Side-chain preferences of a minibinder against a thioredoxin-like protein

The target was a thioredoxin-like fold domain-containing protein from Candidatus Micrarchaeota. Its binding site comprised an acidic helix with exposed hydrophobic side chains, together with the loops on either side.

Target sequence: MDPIFIEVITSPNCPHSPKALKVAREIITKCKFPVILQESSIITEEGQIRAYEFNVDSTPAILINGRVAFVGVPTADELRNAVMEVKEKEEDRNTYFF

Starting minibinder, 93 residues: HLTRREQAIRLKAKLHRHAEELPRRLDKAARRGQISRSFAEEKSREARALKREVERAPIDLDKVRAIRRKLAAVAKEFLIKLFAYNAAERANR

Here is the predicted structure of the unmutated complex.
């Protein structure tokens, strides 16, 4: 079962960045499939490159499987729904050619 | 399963695209008043120098990663100013 990757791009001194991480942690425990959460802070080399690569204009930004899904802090339901949409699209592709 | 050589080739190509794109993004941000013109010019010179470093770099993962660190630092300086501008704009609305 392939995991879903959630990446939260953060910056220091951003009051909303911790809130986005909290929302992401909350939805991980409710998914019936593996979800990997990664924080990419712009204080790190990786976060700098990731934020630049995806044209992130402000933090927090939430990526799901390498695509920007949110800028700012979504509700848990909004994030869960976005994750479920990605998971469903992957399952439809795999099932179609079985 | 990529070899170190294959990783270096892919990273080199990625860094070339990023270094080539950065002056245009800096110029756009300066035209929008998000960064100063002098800052944009300074970082554009650095980005063009990094593009040349990438072009002449040997296919060696450690050496290409060293260039990645330099490019990331230029990107960080830009992103910090961009994020500060956007935060101030939200506070004034």
């Amino acid at each position: 079962m392939d995991p879903i990757f959630i990446e939260v791009i953060t910056s220091p001194n951003c009051p909303h960045s911790p809130k986005a991480l909290k929302v992401a942690r909350e939805i991980i425990t409710k998914c019936k499939f593996p979800v990997i959460l990664q924080e990419s802070s712009i204080i790190t080399e990786e976060g700098q490159i990731r934020a630049y690569e995806f044209n992130v204009d402000s933090t927090p930004a939430i990526l799901i499987n390498g695509r920007v899904a949110f800028v700012g802090v979504p509700t848990a339901d909004e994030l869960r729904n976005a994750v479920m949409e990605v998971k469903e699209k992957e399952e439809d592709r795999n099932t179609y050619f079985f | 399963h990529l070899t170190r050589r294959e990783q270096a080739i892919r990273l080199k190509a990625k860094l070339h695209r990023h270094a080539e794109e950065l002056p245009r993004r800096l110029d756009k941000a300066a035209r929008r008043g998000q960064i100063s013109r002098s800052f944009a010019e300074e970082k554009s010179r650095e980005a063009r120098a990094l593009k040349r470093e990438v072009e002449r770099a040997p296919i060696d993962l450690d050496k290409v990663r060293a260039i990645r660190r330099k490019l990331a630092a230029v990107a960080k300086e830009f992103l910090i100013k961009l994020f500060a501008y956007n935060a101030a704009e939200r506070a004034n609305r």

The target helix presented E45, E46, Q48, I49, A51, Y52 and E53, flanked by I42 and I43 in one loop and N55 to T59 in the other. The binder met this surface with its first and third helices. Each design was made from, and compared with, the best one so far, termed the reference. All structures and binding effects were computed, and would have to be checked by experiment.

The first design carried E21R in helix 1, where the glutamate only grazed target Y52. The modelled interaction became much weaker, and no reliable binding pose emerged. So marginal a contact did not explain the size of the loss.

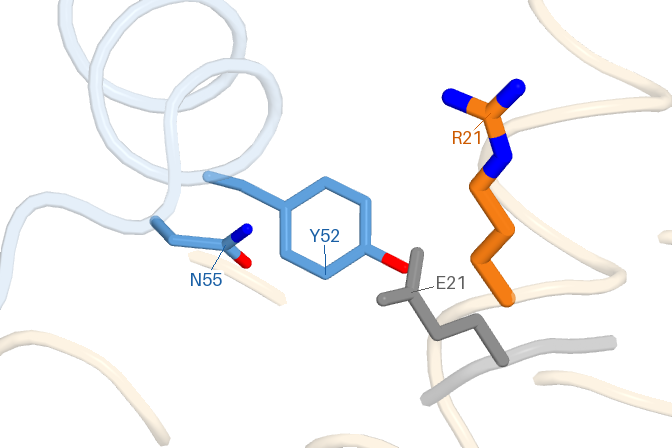
Binder mutation E21R beside target Y52 and N55, with the old side chain in gray, the new one in orange and target residues in blue. The close-ups each come from a single predicted structure, whose polar contacts are dashed; only those that persist from model to model count as bonds in the text.

R25H/N86F altered both helices. Binder R25 had rested against target Y52 and N55, hydrogen bonding to N55 and the backbone of Y52, while binder N86 bonded to the backbone of target D57. The pair greatly weakened the modelled interaction and left the binder's placement uncertain. Histidine probably lacked the reach of arginine, and a phenylalanine side chain could offer no equivalent hydrogen bond, but the two effects were not separated.

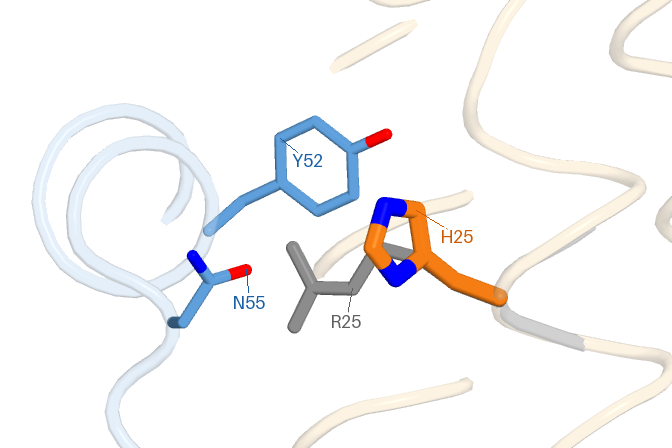
R25H laid onto the reference pose, with target Y52 and N55.

In R69D/L79Y, both in helix 3, the original arginine lay against target E45 and the leucine against target Q48 and A51. A far weaker modelled interaction resulted, without a dependable pose. Aspartate may have been repelled by target E45, or tyrosine may have been too bulky for the leucine's space.

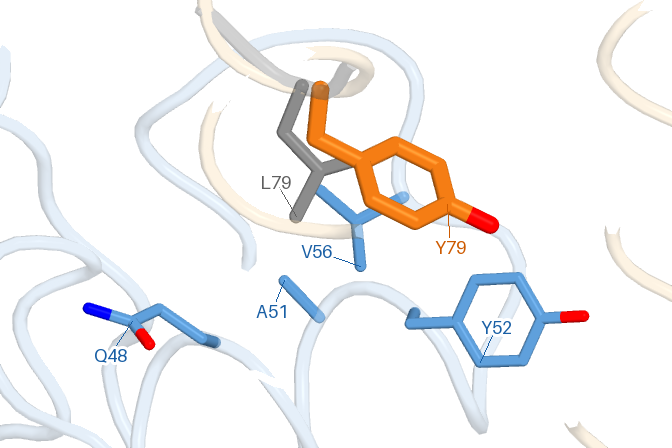
L79Y superimposed on the reference pose, with target Q48, A51, Y52 and V56.

R68Y/A72T replaced an arginine that formed salt bridges with target E45 and E46 and touched I49, and an alanine nestled among target E45, Q48 and I49. The modelled interaction weakened sharply, and the complex was poorly defined. Loss of the positive charge and crowding by the branched threonine were both plausible causes.

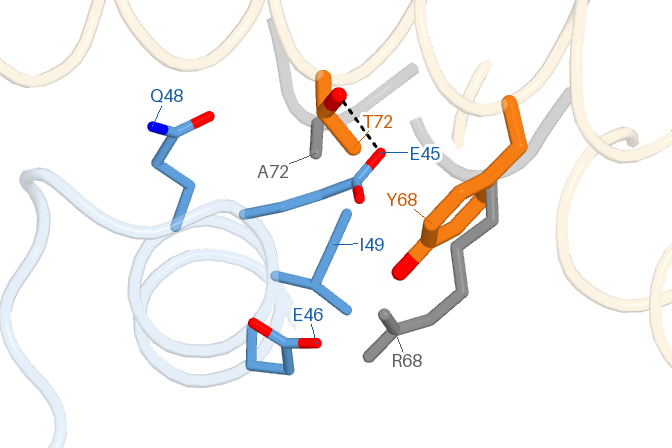
R68Y/A72T opposite target E45, E46, Q48 and I49.

H18M changed a helix 1 histidine that contacted target Y52 and E53 and hydrogen bonded through its own backbone to Y52. The modelled interaction became much stronger. Methionine lay against target I49 and Y52, suggesting that a flexible, nonpolar chain covered this hydrophobic patch better than the polar ring had. This design became the reference.

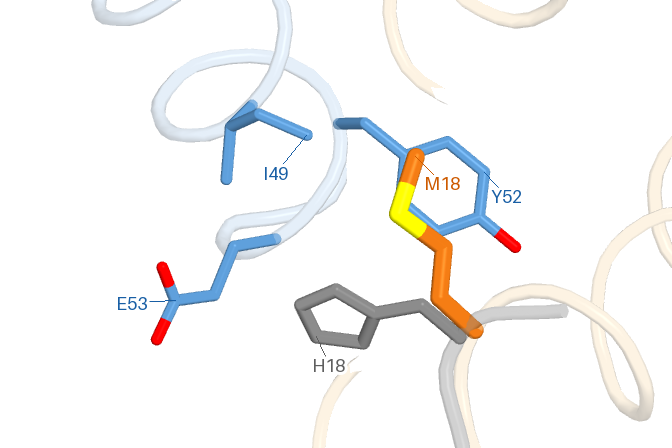
H18M with target I49, Y52 and E53.

R25Q/L79Q put glutamine in place of both the arginine bonded to target Y52 and N55 and the leucine, which now rested on target A51. The modelled interaction was far weaker, with no convincing arrangement of the partners. Shortening binder residue 25 could have broken its hydrogen bonds, while an amide at 79 may have been ill suited to a nonpolar contact.

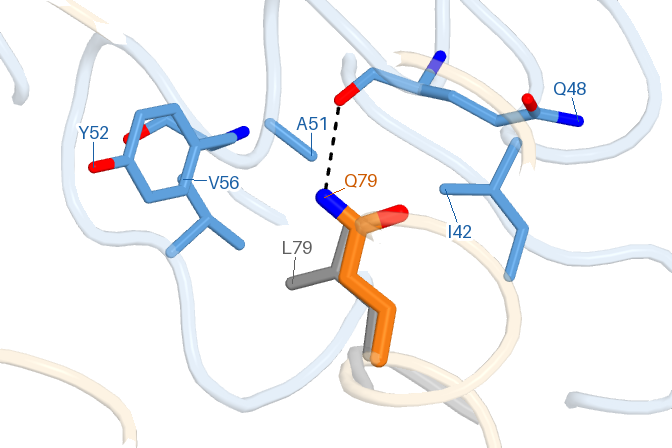
L79Q among target I42, Q48, A51, Y52 and V56.

L79K changed only that leucine beside target A51. This mutation greatly weakened the modelled interaction, and the binder could not be placed reliably. Partly burying a charge was the likely cost. Together with the designs containing tyrosine and glutamine there, it suggested that binder position 79 preferred a wholly nonpolar side chain.

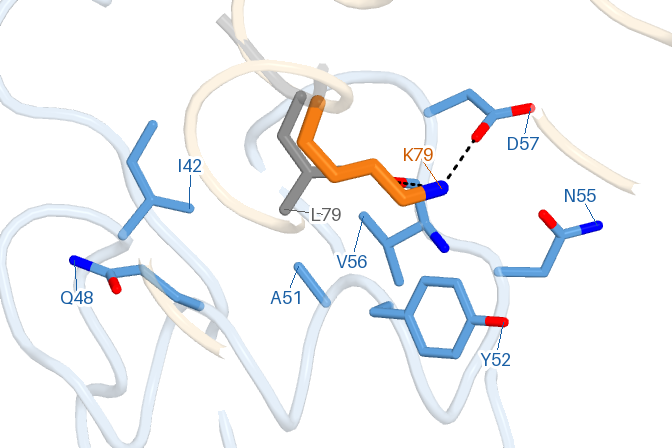
L79K and nearby target residues, including I42, A51, V56 and D57.

K14E/F83H replaced a helix 1 lysine that formed a salt bridge with target E53, and a helix 3 phenylalanine that touched target S11, I42 and V56 to T59. The result was a much weaker modelled interaction of uncertain geometry. Glutamate would have faced a like charge, and the smaller, more polar histidine may have covered the target loop poorly; either could have been responsible.

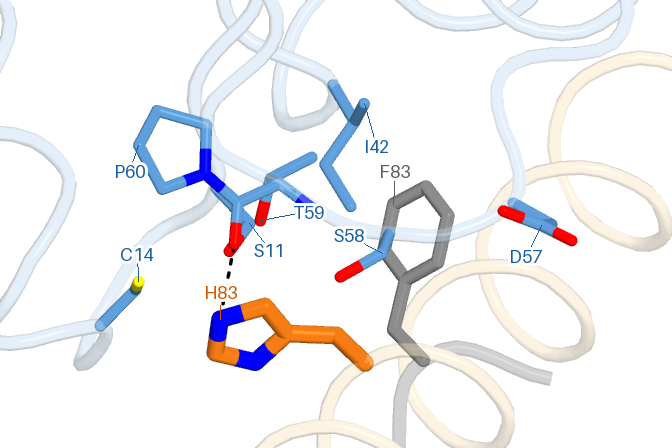
F83H with target residues including S11, I42, D57, S58 and T59.

T3S/F78Y involved a threonine in the binder's N-terminal loop and a phenylalanine in helix 3, neither in consistent contact with the target. The modelled interaction grew stronger. Binder S3 still made no regular contact, Y78 just brushed target Y52, and binder L79 regained its contact with target Q48. These small shifts did not clearly explain the gain. Both mutations joined H18M in the reference.

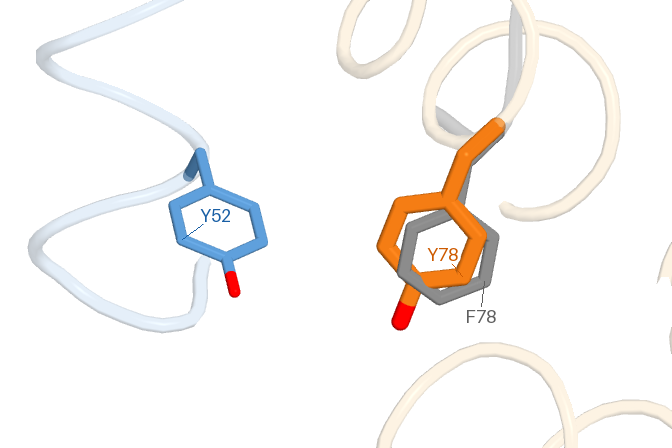
F78Y near target Y52.

A73L enlarged a helix 3 alanine that scarcely reached target Q48. The modelled interaction was essentially unchanged. Leucine made the same glancing contact, presumably because the position lay at the rim of the interface, and the mutation was not kept.

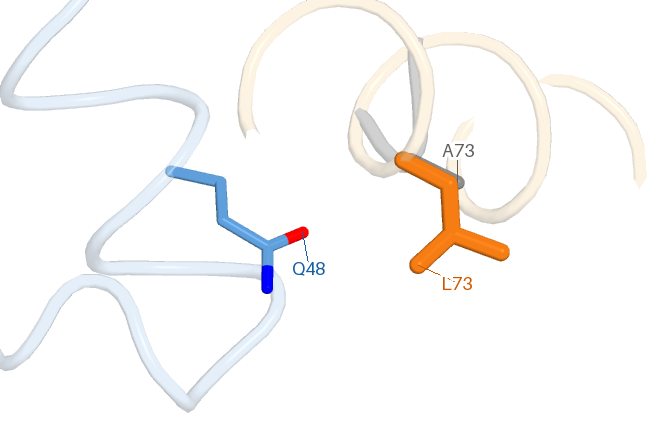
A73L beside target Q48.

In A75I/F83Y, the helix 3 alanine had contacted target Y52, and the phenylalanine had covered target I42 and V56 to T59. Together the mutations strengthened the modelled interaction. Isoleucine reached target Q48 as well as Y52, while tyrosine kept the ring's contacts and added a hydrogen bond to the backbone of target V56. Binder L79 also exchanged target Q48 and A51 for I42. Fuller packing and the added bond may each have helped, and both mutations entered the reference.

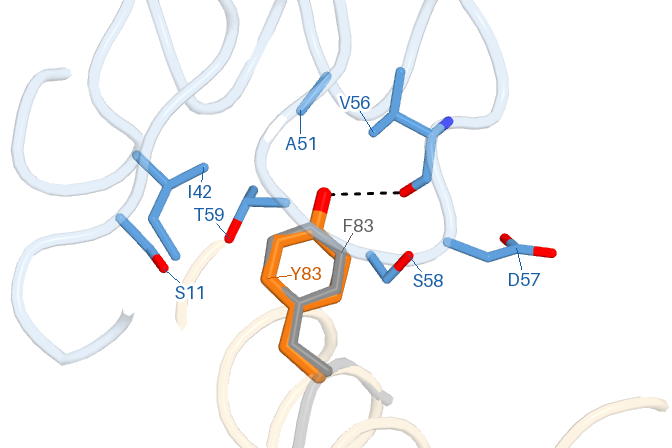
F83Y with target residues including I42 and V56 to T59.

L82A shortened a helix 3 leucine that leaned on target D57. The modelled interaction got weaker. Alanine had no lasting contact with the target, and a new hydrogen bond between binder E21 and target Y52 evidently did not compensate. The leucine's length was probably needed to reach the loop.

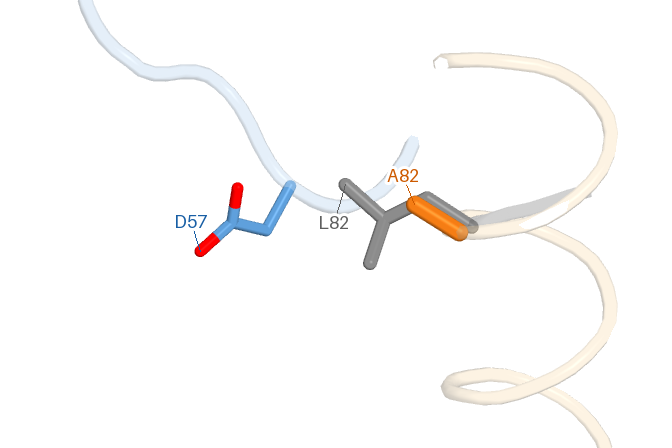
L82A opposite target D57.

R25Q/N86L replaced the arginine bonded to target N55 and the Y52 backbone, and the asparagine bonded to the target D57 backbone. A large weakening of the modelled interaction followed. Glutamine still touched target Y52 and leucine touched D57, but the hydrogen bonds at both positions and the N55 contact were gone. Packing alone apparently could not substitute for these polar links.

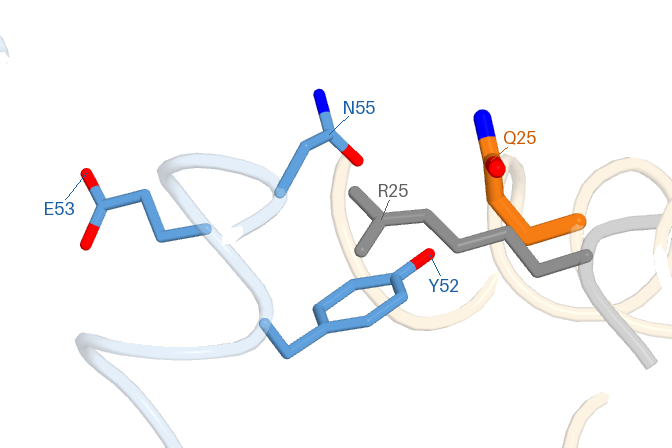
R25Q with target Y52, E53 and N55.

R65K/R68H exchanged two helix 3 arginines, the first skimming target E45 and the second forming salt bridges with target E45 and E46 while lying against I49. The modelled interaction came out weaker. Lysine remained peripheral, and histidine retained contact with target E45 and I49, hydrogen bonding to E45 but forming no salt bridge. The lost charge pairing seemed the likelier cause, although it was not isolated.

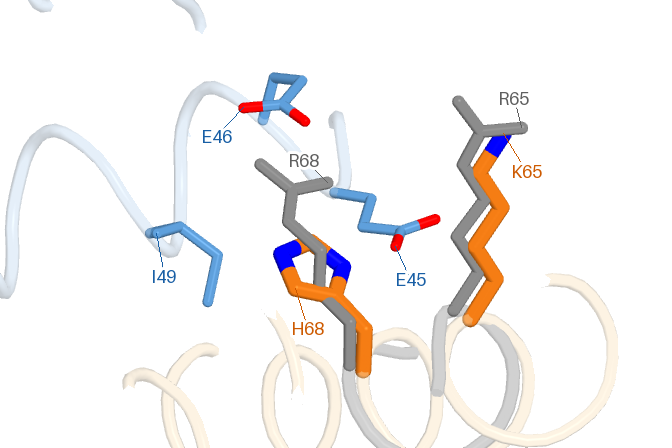
R65K/R68H facing target E45, E46 and I49.

R65K/I75E combined the same mutation near target E45 with replacement of the isoleucine resting on target Q48 and Y52. Here the modelled interaction was much weaker, and no trustworthy pose was obtained. A carboxylate was probably costly to bury against an already acidic helix, though a contribution from R65K could not be excluded.

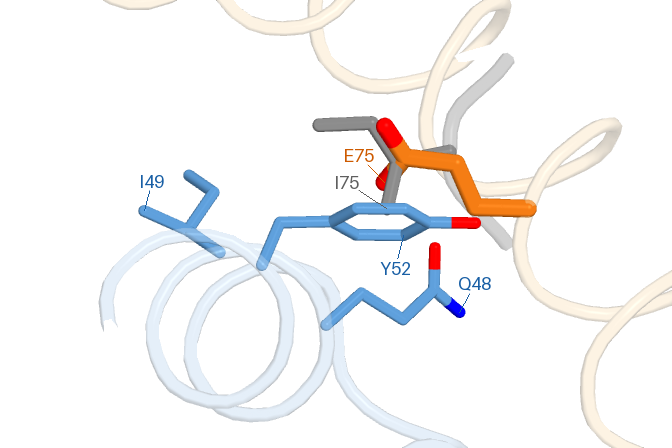
I75E with target Q48, I49 and Y52.

R25I/A72R changed the arginine engaging target Y52 and N55 and the alanine sitting close against target E45, Q48 and I49. The modelled interaction weakened greatly, leaving the binding mode unresolved. Isoleucine could not supply side-chain hydrogen bonds, and arginine at binder position 72 may have been too large despite its complementary charge.

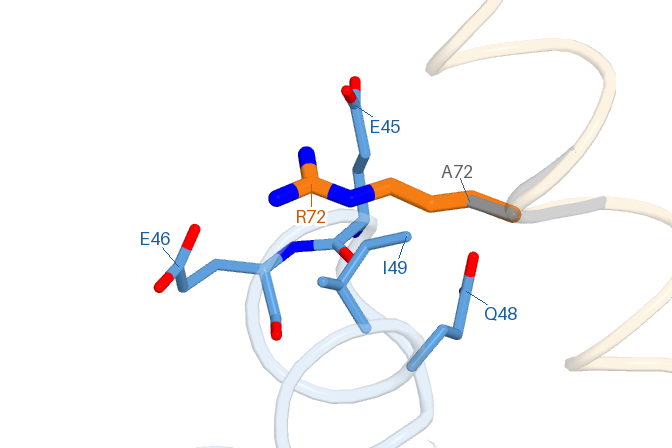
A72R overlaid on the reference pose, with target E45, E46, Q48 and I49.

R68E/L82F replaced the arginine paired with target E45 and E46 and the leucine on target D57. The modelled interaction became far weaker. Glutamate lost both salt bridges and only brushed target I49, whereas phenylalanine kept the D57 contact. Target Q48 also lost contact with binder A72 and gained it with L79. Charge repulsion was the most plausible explanation, consistent with the other designs lacking binder R68.

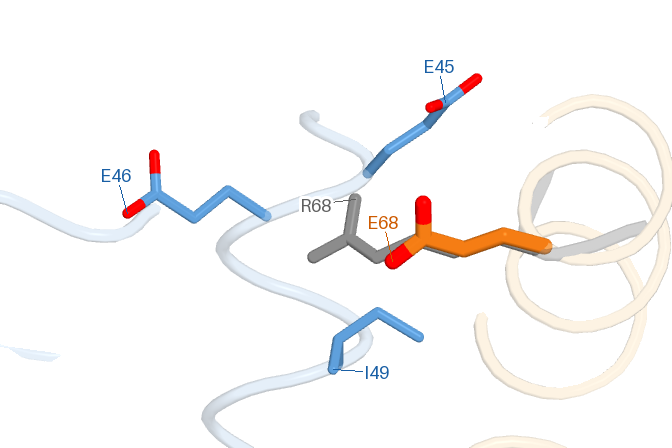
R68E opposite target E45, E46 and I49.

The best design overall was T3S/H18M/A75I/F78Y/F83Y, with a confidently predicted interface and a much stronger modelled interaction than the starting binder.

Final sequence: HLSRREQAIRLKAKLHRMAEELPRRLDKAARRGQISRSFAEEKSREARALKREVERAPIDLDKVRAIRRKLAAVIKEYLIKLYAYNAAERANR

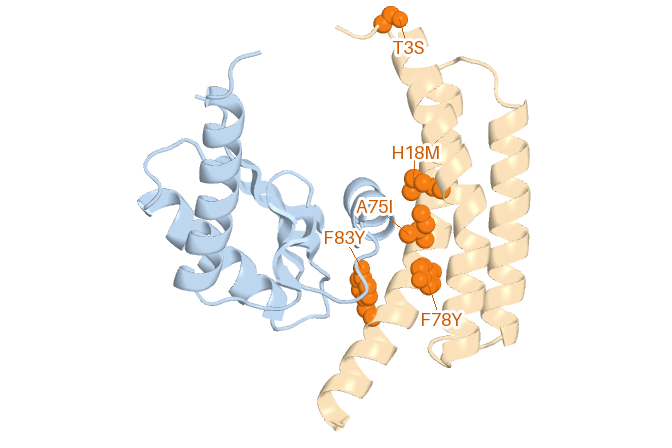
The final complex, with the target in pale blue, the binder in pale orange and side chains differing from the start as orange spheres.

Taken together, the predictions favored a nonpolar centre bordered by specific polar contacts. Binder M18 and I75 covered the target helix around I49 and Y52, supported by L22, while the small A72 allowed a close approach. Toward the loops, the favored arrangement placed binder L79 on target I42, binder L82 on target D57, and a large aromatic ring at binder position 83 across target V56 to T59, where tyrosine added a bond to the backbone. Around this centre, the positive binder residues K14 and R68 paired with target E53 and with E45 and E46, respectively, and binder R25 and N86 supplied hydrogen bonds to the target backbone.

The predictions disfavored arginine at binder position 21, lysine at 79 and alanine at 82, each tested alone. Less directly, paired mutations argued against acidic residues at binder positions 14, 68, 69 and 75, added bulk at 72, other polar groups at 79, histidine at 83, and giving up the polar contacts of R25, R68 or N86.